Designing an antibody against AT5g54940/MBG8_21

A phenylalanine on one of the target's helices marked this site, with side chains from two antibody loops resting against it. The target was the plant protein AT5g54940/MBG8_21, and the binder was an antibody Fv. Every structure and binding effect here was computed, and none was measured.

The target sequence: MVELDIQIPSAYDPFAEAKDSDAPGAKENIHIRIQQRNGKKSLTTVQGLKKEYSYERILKDLKKDFCCNGNVVQDKELGKIIQLQGDQRKKVSQFLVQTGIAKKDQIKIHGF

The starting binder: VH: QVQLVQSGAEVKKPGASVKVSCKAFGYFYSLNTMHWVRQAPGQGLEWVGWIYPSLNLTNYAQKFQGRVTMTRDTSISTAYMELSRLRSDDTAVYYCARARILDGEMDIWGQGTMVTVSS VL: DIQMTQSPSSVSASVGDRVTIACRASESEDDYFNWYQQRPGKAPQLLIYAASNLHSGVPSRFSGSGSGTDFTLTINSLQPEDFATYYCQQSYEGTWTFGGGTKLEIK

Structure prediction before any mutation:
């Protein structure tokens, strides 16, 4: 597997978790992950939001409400990924459900 | 200080549509939802739905799905609720109310708009 | 789809009395459970948020309690301005539901 040269942090491995897209009968899921970084704050990633949403506008609201830094990065296999500084898994899950962007049963929280 | 000011009373015939406006004055933060809540004469409060203006997202109570449309015009800080195919039991005071998206409490309410549906 | 049961539907009481209003929800999120007061001819006003927190300017004679599916509003030492209708409300998975209301009347 050739690792893609994208703006995901060097400790991030997009294949560390199982992917939905290759499984027969897999449903569209939103994956919220925590990435531990040596000597740095953790990083929360959000993957699998529908493409019709503006990731940049969603990120703007998330950064404002959570008072954290963040970025949108493009992955050749996973698509757009929202990155947030810190462990924002619960807050992101609540935001997505409360806005109707996702249902509770679509959200998969990883990295326990 | 945030205030919500709604459009004036409406009298409609069955089968018509009504569009109520709710204009925000003062600060209107992007992380707010605008809710619509109605109250028939002598009855309790009934949630109609909300709009999240920042992302133009909506959610409607199942009872109103297919008959209600919520919109906004951010340039004039105004939210709208349109209810179609009106019936006599849609006669009510319609309130707009603000909530923060993660908190859920409706802390600021409009004065209400009476909508009367009569033949 | 949340079912909300609020009781009693009405209560008569005197100034100085203690009143308790109950609300039961079929599903619960404590952080999203609220109480509202509505005086005759007026819009509702937020009274208590997140089950037990007083909204700004609400007198300390009001208190909220409960968790899970059962919640209560207590008014200690009723004042003349407290005669109003009270509503519980909860949001769950992006939908909002009000209780049926409790009309508090002067005896």
């Amino acid at each position: 597997m050739v690792e893609l040269d994208i703006q995901i942090p060097s400790a991030y491995d997009p294949f560390a978790e199982a992917k939905d897209s290759d499984a027969p009968g897999a449903k569209e899921n939103i994956h919220i992950r925590i990435q531990q970084r040596n000597g740095k704050k953790s990083l929360t990633t959000v993957q699998g939001l529908k493409k019709e949403y503006s990731y940049e506008r969603i990120l703007k609201d998330l950064k404002k409400d959570f008072c954290c830094n963040g970025n949108v990065v493009q992955d050749k296999e996973l698509g757009k990924i929202i990155q947030l500084q810190g462990d924002q898994r619960k807050k992101v899950s609540q935001f997505l459900v409360q806005t109707g962007i996702a249902k509770k049963d679509q959200i998969k929280i990883h990295g326990f | 200080q945030v205030q919500l000011v709604q459009s004036g009373a409406e009298v409609k015939k069955p089968g018509a549509s009504v569009k109520v406006s709710c204009k925000a004055f003062g600060y209107f933060y992007s992380l707010n939802t605008m809710h619509w809540v109605r109250q028939a004469p002598g009855q309790g409060l009934e949630w109609v739905g909300w709009i999240y203006p920042s992302l133009n997202l909506t959610n409607y109570a199942q009872k109103f799905q297919g008959r209600v449309t919520m919109t906004r015009d951010t340039s004039i800080s105004t939210a709208y609720m349109e209810l179609s195919r009106l019936r006599s039991d849609d006669t009510a005071v319609y309130y707009c109310a603000r909530a923060r998206i993660l908190d859920g409490e409706m802390d600021i309410w409009g004065q209400g708009t009476m909508v009367t549906v009569s033949s | 789809d949340i079912q909300m049961t609020q009781s009693p539907s009405s209560v008569s009481a005197s100034v100085g009395d203690r009143v308790t209003i109950a609300c039961r929800a079929s599903e619960s999120e404590d952080d999203y459970f609220n109480w509202y007061q509505q005086r005759p001819g007026k819009a509702p006003q937020l009274l208590i948020y997140a089950a037990s927190n007083l909204h700004s300017g609400v007198p300390s004679r009001f208190s909220g309690s409960g968790s899970g599916t059962d919640f209560t509003l207590t008014i200690n030492s009723l004042q003349p301005e407290d005669f109003a209708t009270y509503y519980c409300q909860q949001s769950y998975e992006g939908t909002w539901t009000f209780g049926g209301g409790t009309k508090l009347e002067i005896k």

Numbering runs sequentially along each chain. Binder residues carry HC or LC, for heavy or light chain, and all others belong to the target.

That phenylalanine was Phe95. At the start, CDR-H2 and CDR-H3 covered it, along with Ile58, Phe66, Thr99 and Ile101. The heavy chain also met a charged helical stretch bearing Arg57, Asp61, Lys64 and Asp65, while the light chain reached Val97, Gln98 and Lys104. A script chose the substitutions and applied them to the current lead, initially the starting binder.

1. HC L55F replaced a CDR-H2 leucine that lay against Arg57 and Ile58. From what the model said, it likely diminished binding greatly, and it was dropped. No reliable bound structure emerged, so we can only infer that a rigid ring suited this helical surface less well than leucine did.

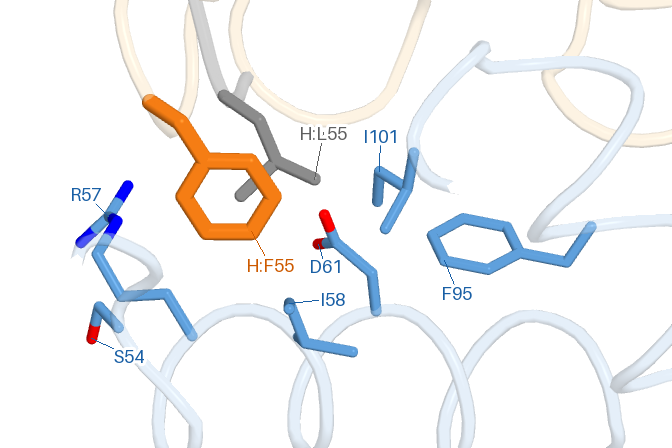
HC L55F, with the old side chain in gray, the new one in orange and target residues, including Arg57 and Ile58, in blue. Dashes in these pictures mark polar contacts in a single prediction; only those that persist from model to model count as bonds in the text.

2. HC L102S changed the CDR-H3 leucine touching Phe66, Gln94 and Phe95. With this substitution, the binder was predicted to bind less readily, so leucine stayed. The new pose was uncertain, but a small polar serine probably could not cover the two aromatic rings as leucine had.

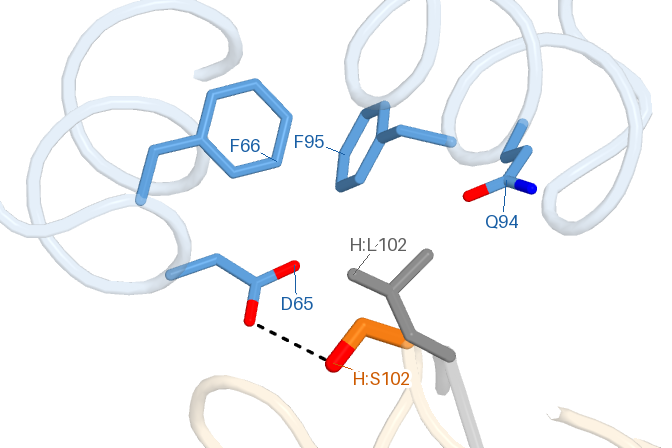
HC L102S beside Phe66, Gln94 and Phe95.

3. HC S30T + LC Y32F altered two peripheral residues: the CDR-H1 serine grazed Asp61 and Lys64, and the CDR-L1 tyrosine brushed Gln94 and Gln98. Grafting the pair on improved the modelled grip, and this design became the current lead. Threonine made the same light contacts, while phenylalanine had no stable partner. The contacts did not explain the gain.

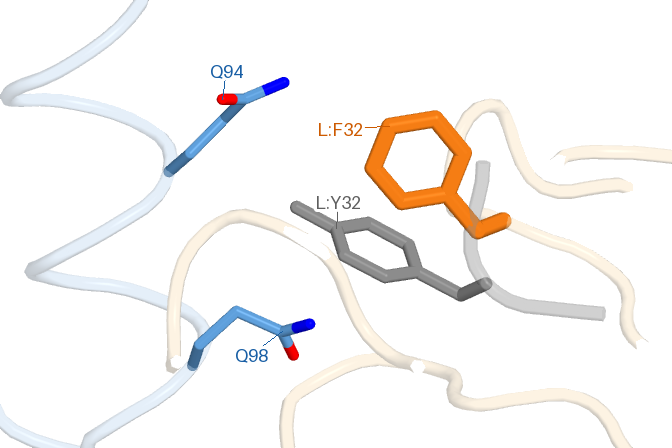
LC Y32F near Gln94 and Gln98.

4. HC L55Y + HC L57Y replaced two CDR-H2 leucines, the first lying on Arg57 and Ile58, the second on Ile101. By the model's account, the pair likely weakened binding severely, and the lead stood. The binder could not be placed reliably. Poor tolerance of a ring at HC position 55 would fit design 1, though either tyrosine could have contributed.

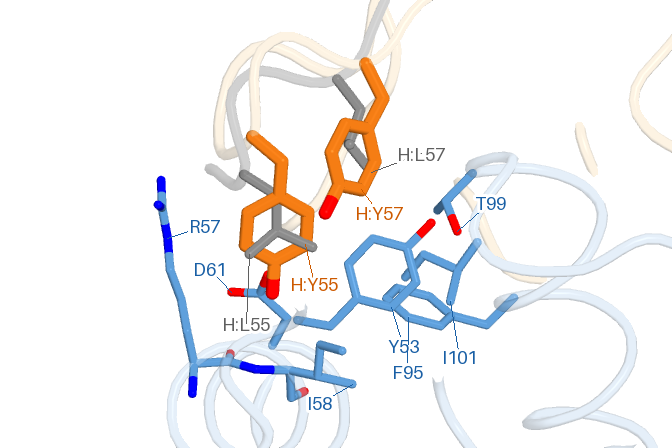
HC L55Y + HC L57Y with Tyr53, Arg57, Ile58 and Ile101.

5. HC Y29S + LC E93D removed a CDR-H1 tyrosine with no lasting target contact and shortened a CDR-L3 glutamate resting on Val97 and Lys104. So changed, the binder was expected to bind far less readily and was set aside. It had no dependable pose. The tyrosine may have supported its own loop, but this design could not separate the two effects.

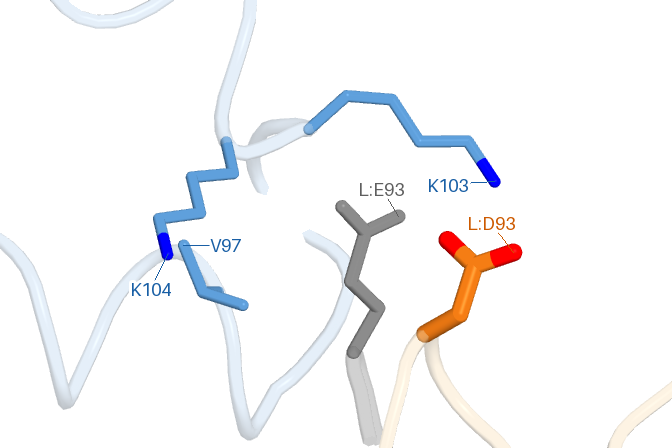
An overlay of LC E93D beside Val97, Lys103 and Lys104.

6. LC E93D + LC G94A shortened that same glutamate and added a methyl to the next residue, a glycine whose backbone hydrogen-bonded to Gln98. Grafting these onto the current lead tightened its predicted grip, and both were kept. The new residues only skimmed Val97 and Gln98, with alanine also near Gly100. Gln98 lost its contact with HC Ile101 but gained hydrogen bonds to LC Trp96 and the LC Ser91 backbone, suggesting that CDR-L3 had settled more favorably. This also made HC Y29S the likelier cause of the loss in design 5.

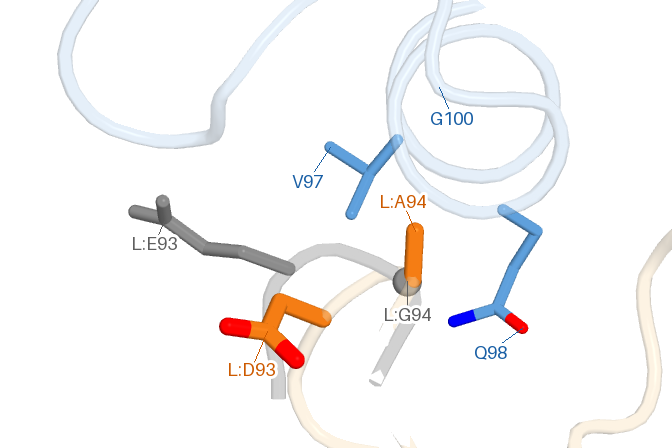
An overlay of LC E93D + LC G94A with Val97, Gln98 and Gly100.

7. HC L55I + HC G104S changed the leucine on Arg57 and a CDR-H3 glycine just within reach of Gln98. According to the model, binding likely fell sharply, and neither was retained. No trustworthy pose was available. Isoleucine branches closer to the backbone than leucine, and serine allows fewer backbone shapes than glycine, so either might have distorted its loop.

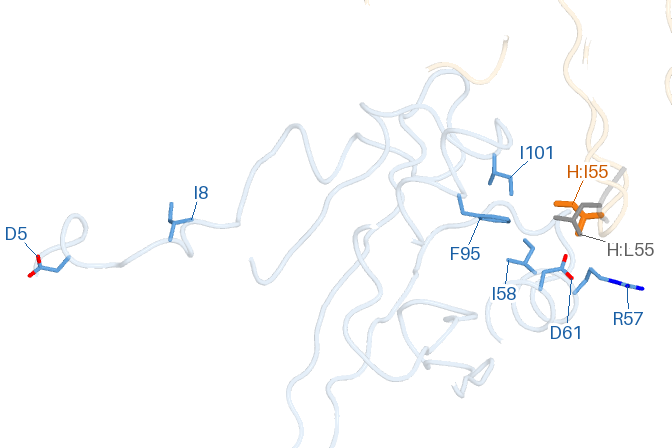
HC L55I near Arg57, Ile58 and Asp61.

8. HC Y52L replaced the CDR-H2 tyrosine that hydrogen-bonded to Asp61 and pressed against Phe95 and Thr99. Carrying it, the binder was predicted to bind much less readily, so tyrosine stayed. Leucine hardly reached Thr99, and HC Ile101 also came off Phe95, although HC Leu31 gained contact there. Tyrosine apparently did two jobs, with its ring on the nonpolar surface and its hydroxyl on the carboxylate.

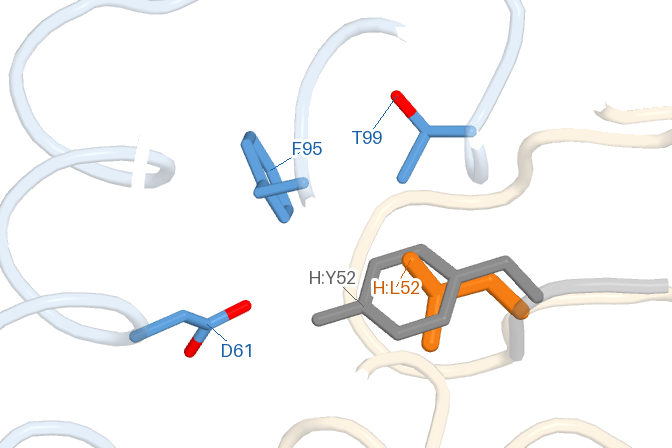
HC Y52L with Asp61, Phe95 and Thr99.

9. HC L57Q put an amide in place of the leucine lying on the target's Ile101. Grafting it onto the current lead loosened the computed grip, and it was discarded. Glutamine leaned on Tyr53 and hydrogen-bonded to it and to the Gly100 backbone, while the HC Ser54 backbone lost its bond to Arg57. Polar groups must shed water to pair, and the new bonds probably did not repay what was lost.

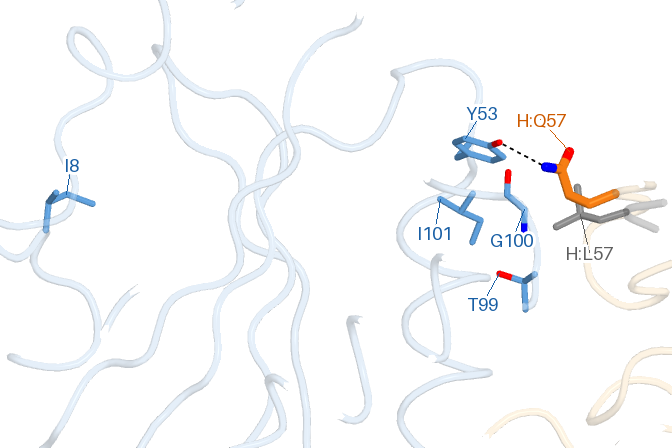
HC L57Q among Tyr53, Gly100 and Ile101.

10. HC S54R + HC L102E replaced the CDR-H2 serine bonded to Arg57 and Asp61, and the leucine now touching Phe66, Lys91 and Gln94. From what the model said, the pair likely diminished binding greatly, leaving the lead unchanged. The pose was unresolved. Arginine may have been repelled by Arg57, or glutamate may have been costly to bury beside Phe66.

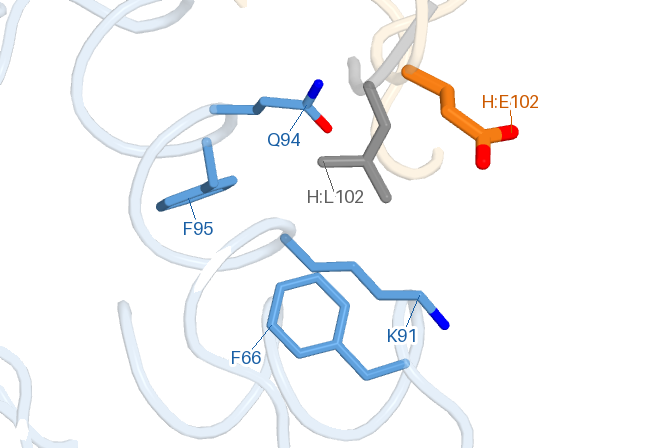
An overlay of HC L102E with Phe66, Lys91, Gln94 and Phe95.

11. LC E29D shortened the CDR-L1 glutamate that formed a salt bridge with Lys104. The binder was now predicted to bind more readily, and it became the current lead. Aspartate kept the bridge, while LC Asp31 gained a salt bridge to Lys90 and a hydrogen bond to Gln94. HC Leu31 also reached Asp61, though HC Ile101 left Thr99 and the Gln98 bonds from design 6 disappeared. The shorter acid perhaps drew CDR-L1 closer to the helix.

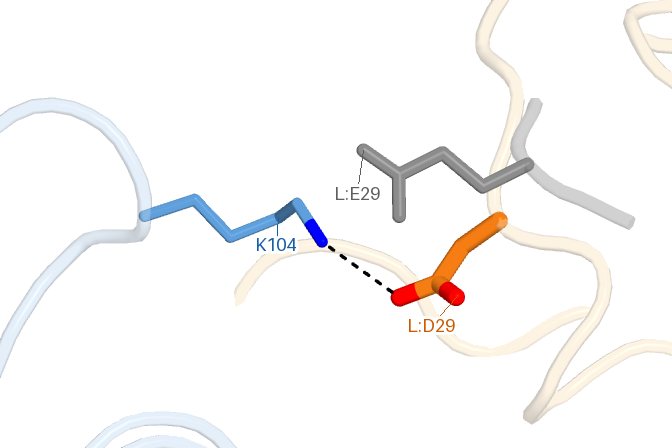
LC E29D beside Lys104.

12. HC N56D put a charge on a CDR-H2 residue that had no regular contact with the target. Adding it to the current lead left the predicted grip about the same, and it was not adopted. Aspartate found no partner either, which probably explained why this similarly sized replacement mattered so little.

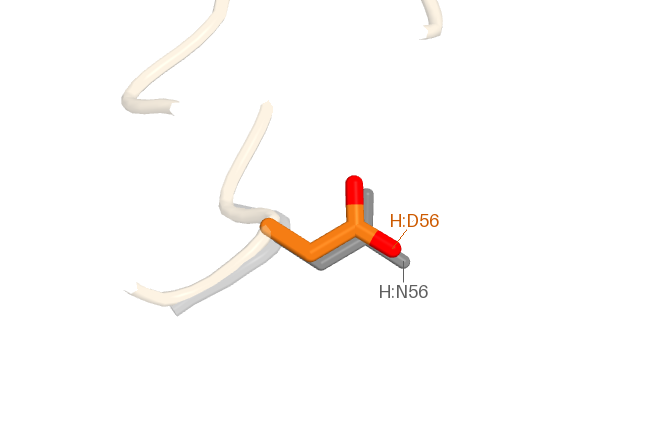
HC N56D, with no target residue close enough to be drawn.

13. HC L31V + HC T33L changed a CDR-H1 leucine resting on Asp61 and Lys64, and a threonine that grazed Gln98. By the model's account, the pair likely enhanced binding, and both were carried forward. Each new residue kept its predecessor's contacts, and HC Trp50 lost touch with Gly100. That offered no clear explanation, and neither substitution could be credited alone.

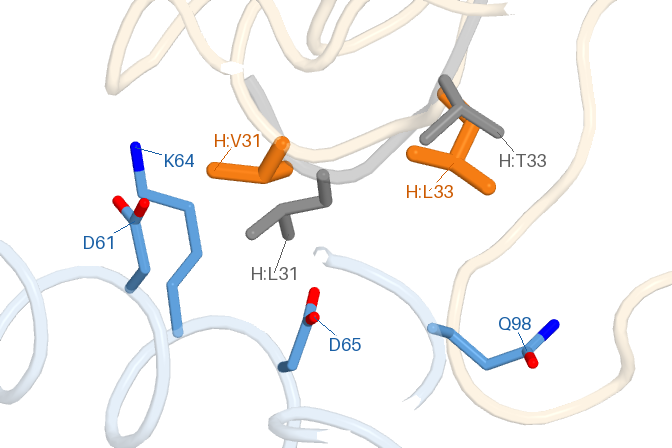
HC L31V + HC T33L with Asp61, Lys64, Asp65 and Gln98.

14. HC V31W + LC A94I enlarged that valine on Asp61 and Lys64, and the alanine skimming Val97, Gln98 and Gly100. With both in place, the binder was expected to bind far less readily, and the lead stood. Tryptophan additionally reached Asp65, and isoleucine stayed peripheral, but the light chain lost hydrogen bonds to Gln94 and Gln98 and the LC Tyr92 contact with Lys104. The extra bulk may have shifted the binder.

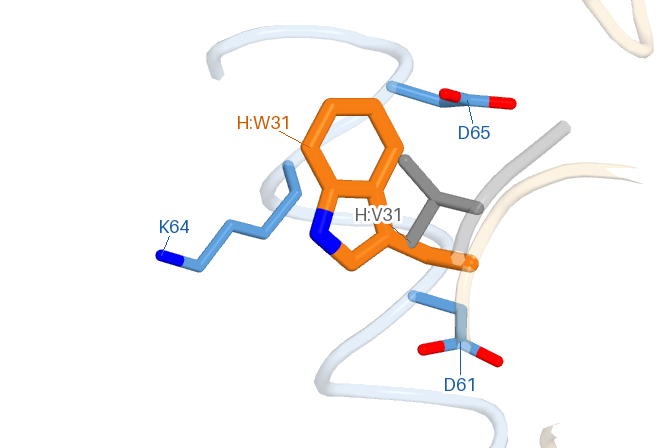
HC V31W against Asp61, Lys64 and Asp65.

15. HC I101W + HC L102S replaced the CDR-H3 isoleucine on Phe95 and the leucine on Phe66 and Lys91. Grafting them on greatly loosened the modelled grip, and both were dropped. Tryptophan spread over Asp65, Phe95 and Thr99, the serine backbone bonded to Gln94, and HC Arg100 formed a salt bridge with Asp65. But the leucine's cover of Phe66 was gone, as were some light-chain contacts with Gln94 and Lys104. Those losses plausibly outweighed the additions.

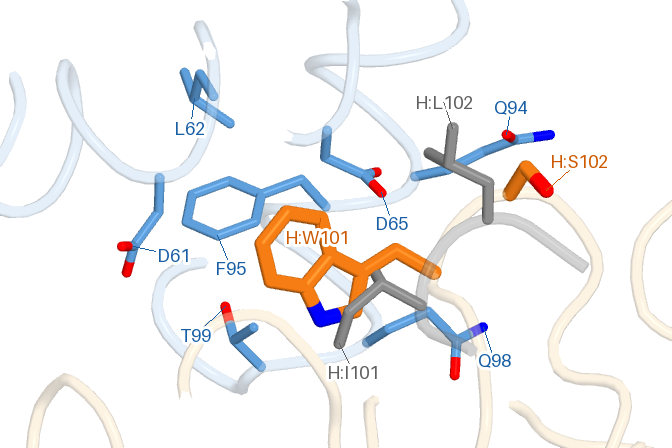
HC I101W + HC L102S with Asp65, Gln94, Phe95 and Thr99.

16. HC Y52R + HC S54G removed the CDR-H2 hydroxyls bonded to Asp61, along with the ring on Phe95 and Thr99. According to the model, binding likely dropped steeply, so the lead was retained. No convincing pose emerged. Arginine can pair with aspartate, but it probably could not reproduce tyrosine's fit, and glycine may have added to the loss.

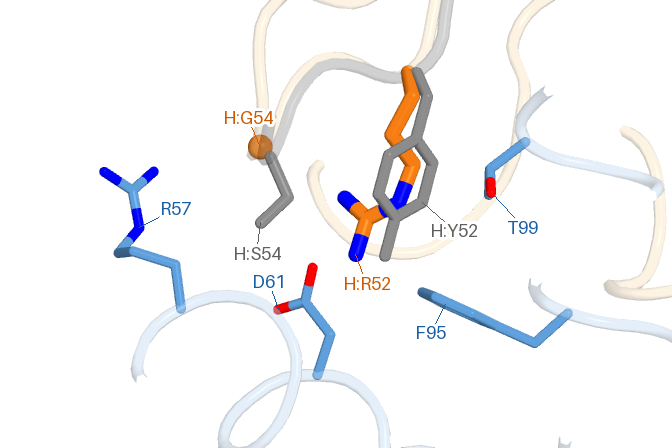
An overlay of HC Y52R + HC S54G with Arg57, Asp61, Phe95 and Thr99.

17. HC S54G + LC F32R replaced the serine bonded to Asp61 and the CDR-L1 phenylalanine, which by now lay against Gln94 and Gln98. So altered, the binder was predicted to bind far less readily, and neither was kept. Glycine merely brushed Arg57 and Asp61, arginine held only Gln98, and LC Asp31 lost its links to Lys90 and Gln94. The missing hydroxyl, a positive charge disturbing an acidic loop, or both could have been responsible.

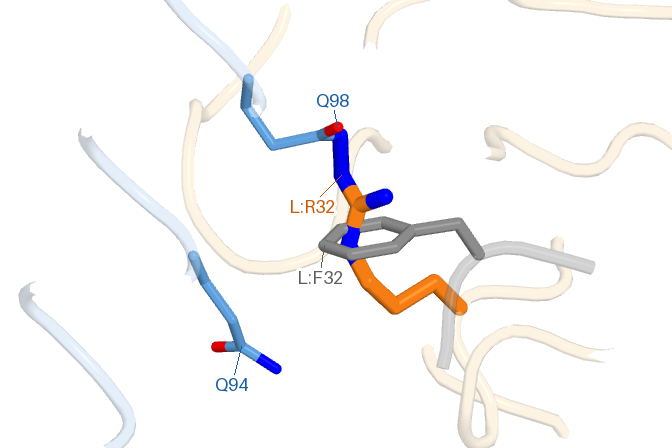
LC F32R beside Gln94 and Gln98.

The best overall was design 13, predicted to bind far better than the start, with a confidently modelled interface. It carried HC S30T + HC L31V + HC T33L + LC E29D + LC Y32F + LC E93D + LC G94A.

Its sequence: VH: QVQLVQSGAEVKKPGASVKVSCKAFGYFYTVNLMHWVRQAPGQGLEWVGWIYPSLNLTNYAQKFQGRVTMTRDTSISTAYMELSRLRSDDTAVYYCARARILDGEMDIWGQGTMVTVSS VL: DIQMTQSPSSVSASVGDRVTIACRASESDDDFFNWYQQRPGKAPQLLIYAASNLHSGVPSRFSGSGSGTDFTLTINSLQPEDFATYYCQQSYDATWTFGGGTKLEIK

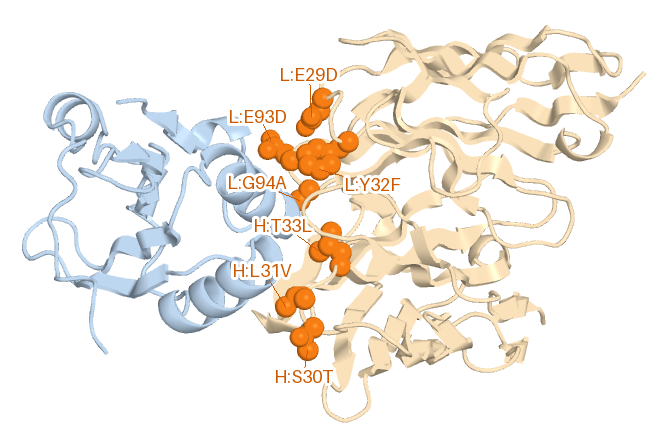
The final complex, with the target in pale blue, the binder in pale orange and the side chains that differ from the start as orange spheres.

So what did this target want? At the center, the predictions favored a tyrosine at HC 52, spanning Phe95, Thr99 and Asp61, with HC Ser54 also bonding to Asp61. Around it they favored aliphatic side chains: HC Leu55 on Arg57, HC Leu57 on the target's Ile101, HC Ile101 on Phe95, HC Leu102 on Phe66 and Lys91, and HC Val31 on Asp61 and Lys64. HC Trp50 covered Thr99 but was never varied.

On the light chain, they favored short acids facing lysines, most clearly LC Asp29 at Lys104. The final model also placed LC Asp31 at Lys90 and LC Asp93 at Lys103 and Lys104, with LC Tyr92 on Lys104 and both LC Phe32 and LC Ser91 meeting Gln98.

They disfavored losing HC Tyr52, putting a ring at HC 55, and making HC 57 or HC 102 polar. With less certainty, because the substitutions came in pairs, they also disfavored added bulk at HC 31, HC 101 or LC 94, and new arginines at the interface. Extra contacts were no guarantee of better predicted binding when established ones were lost.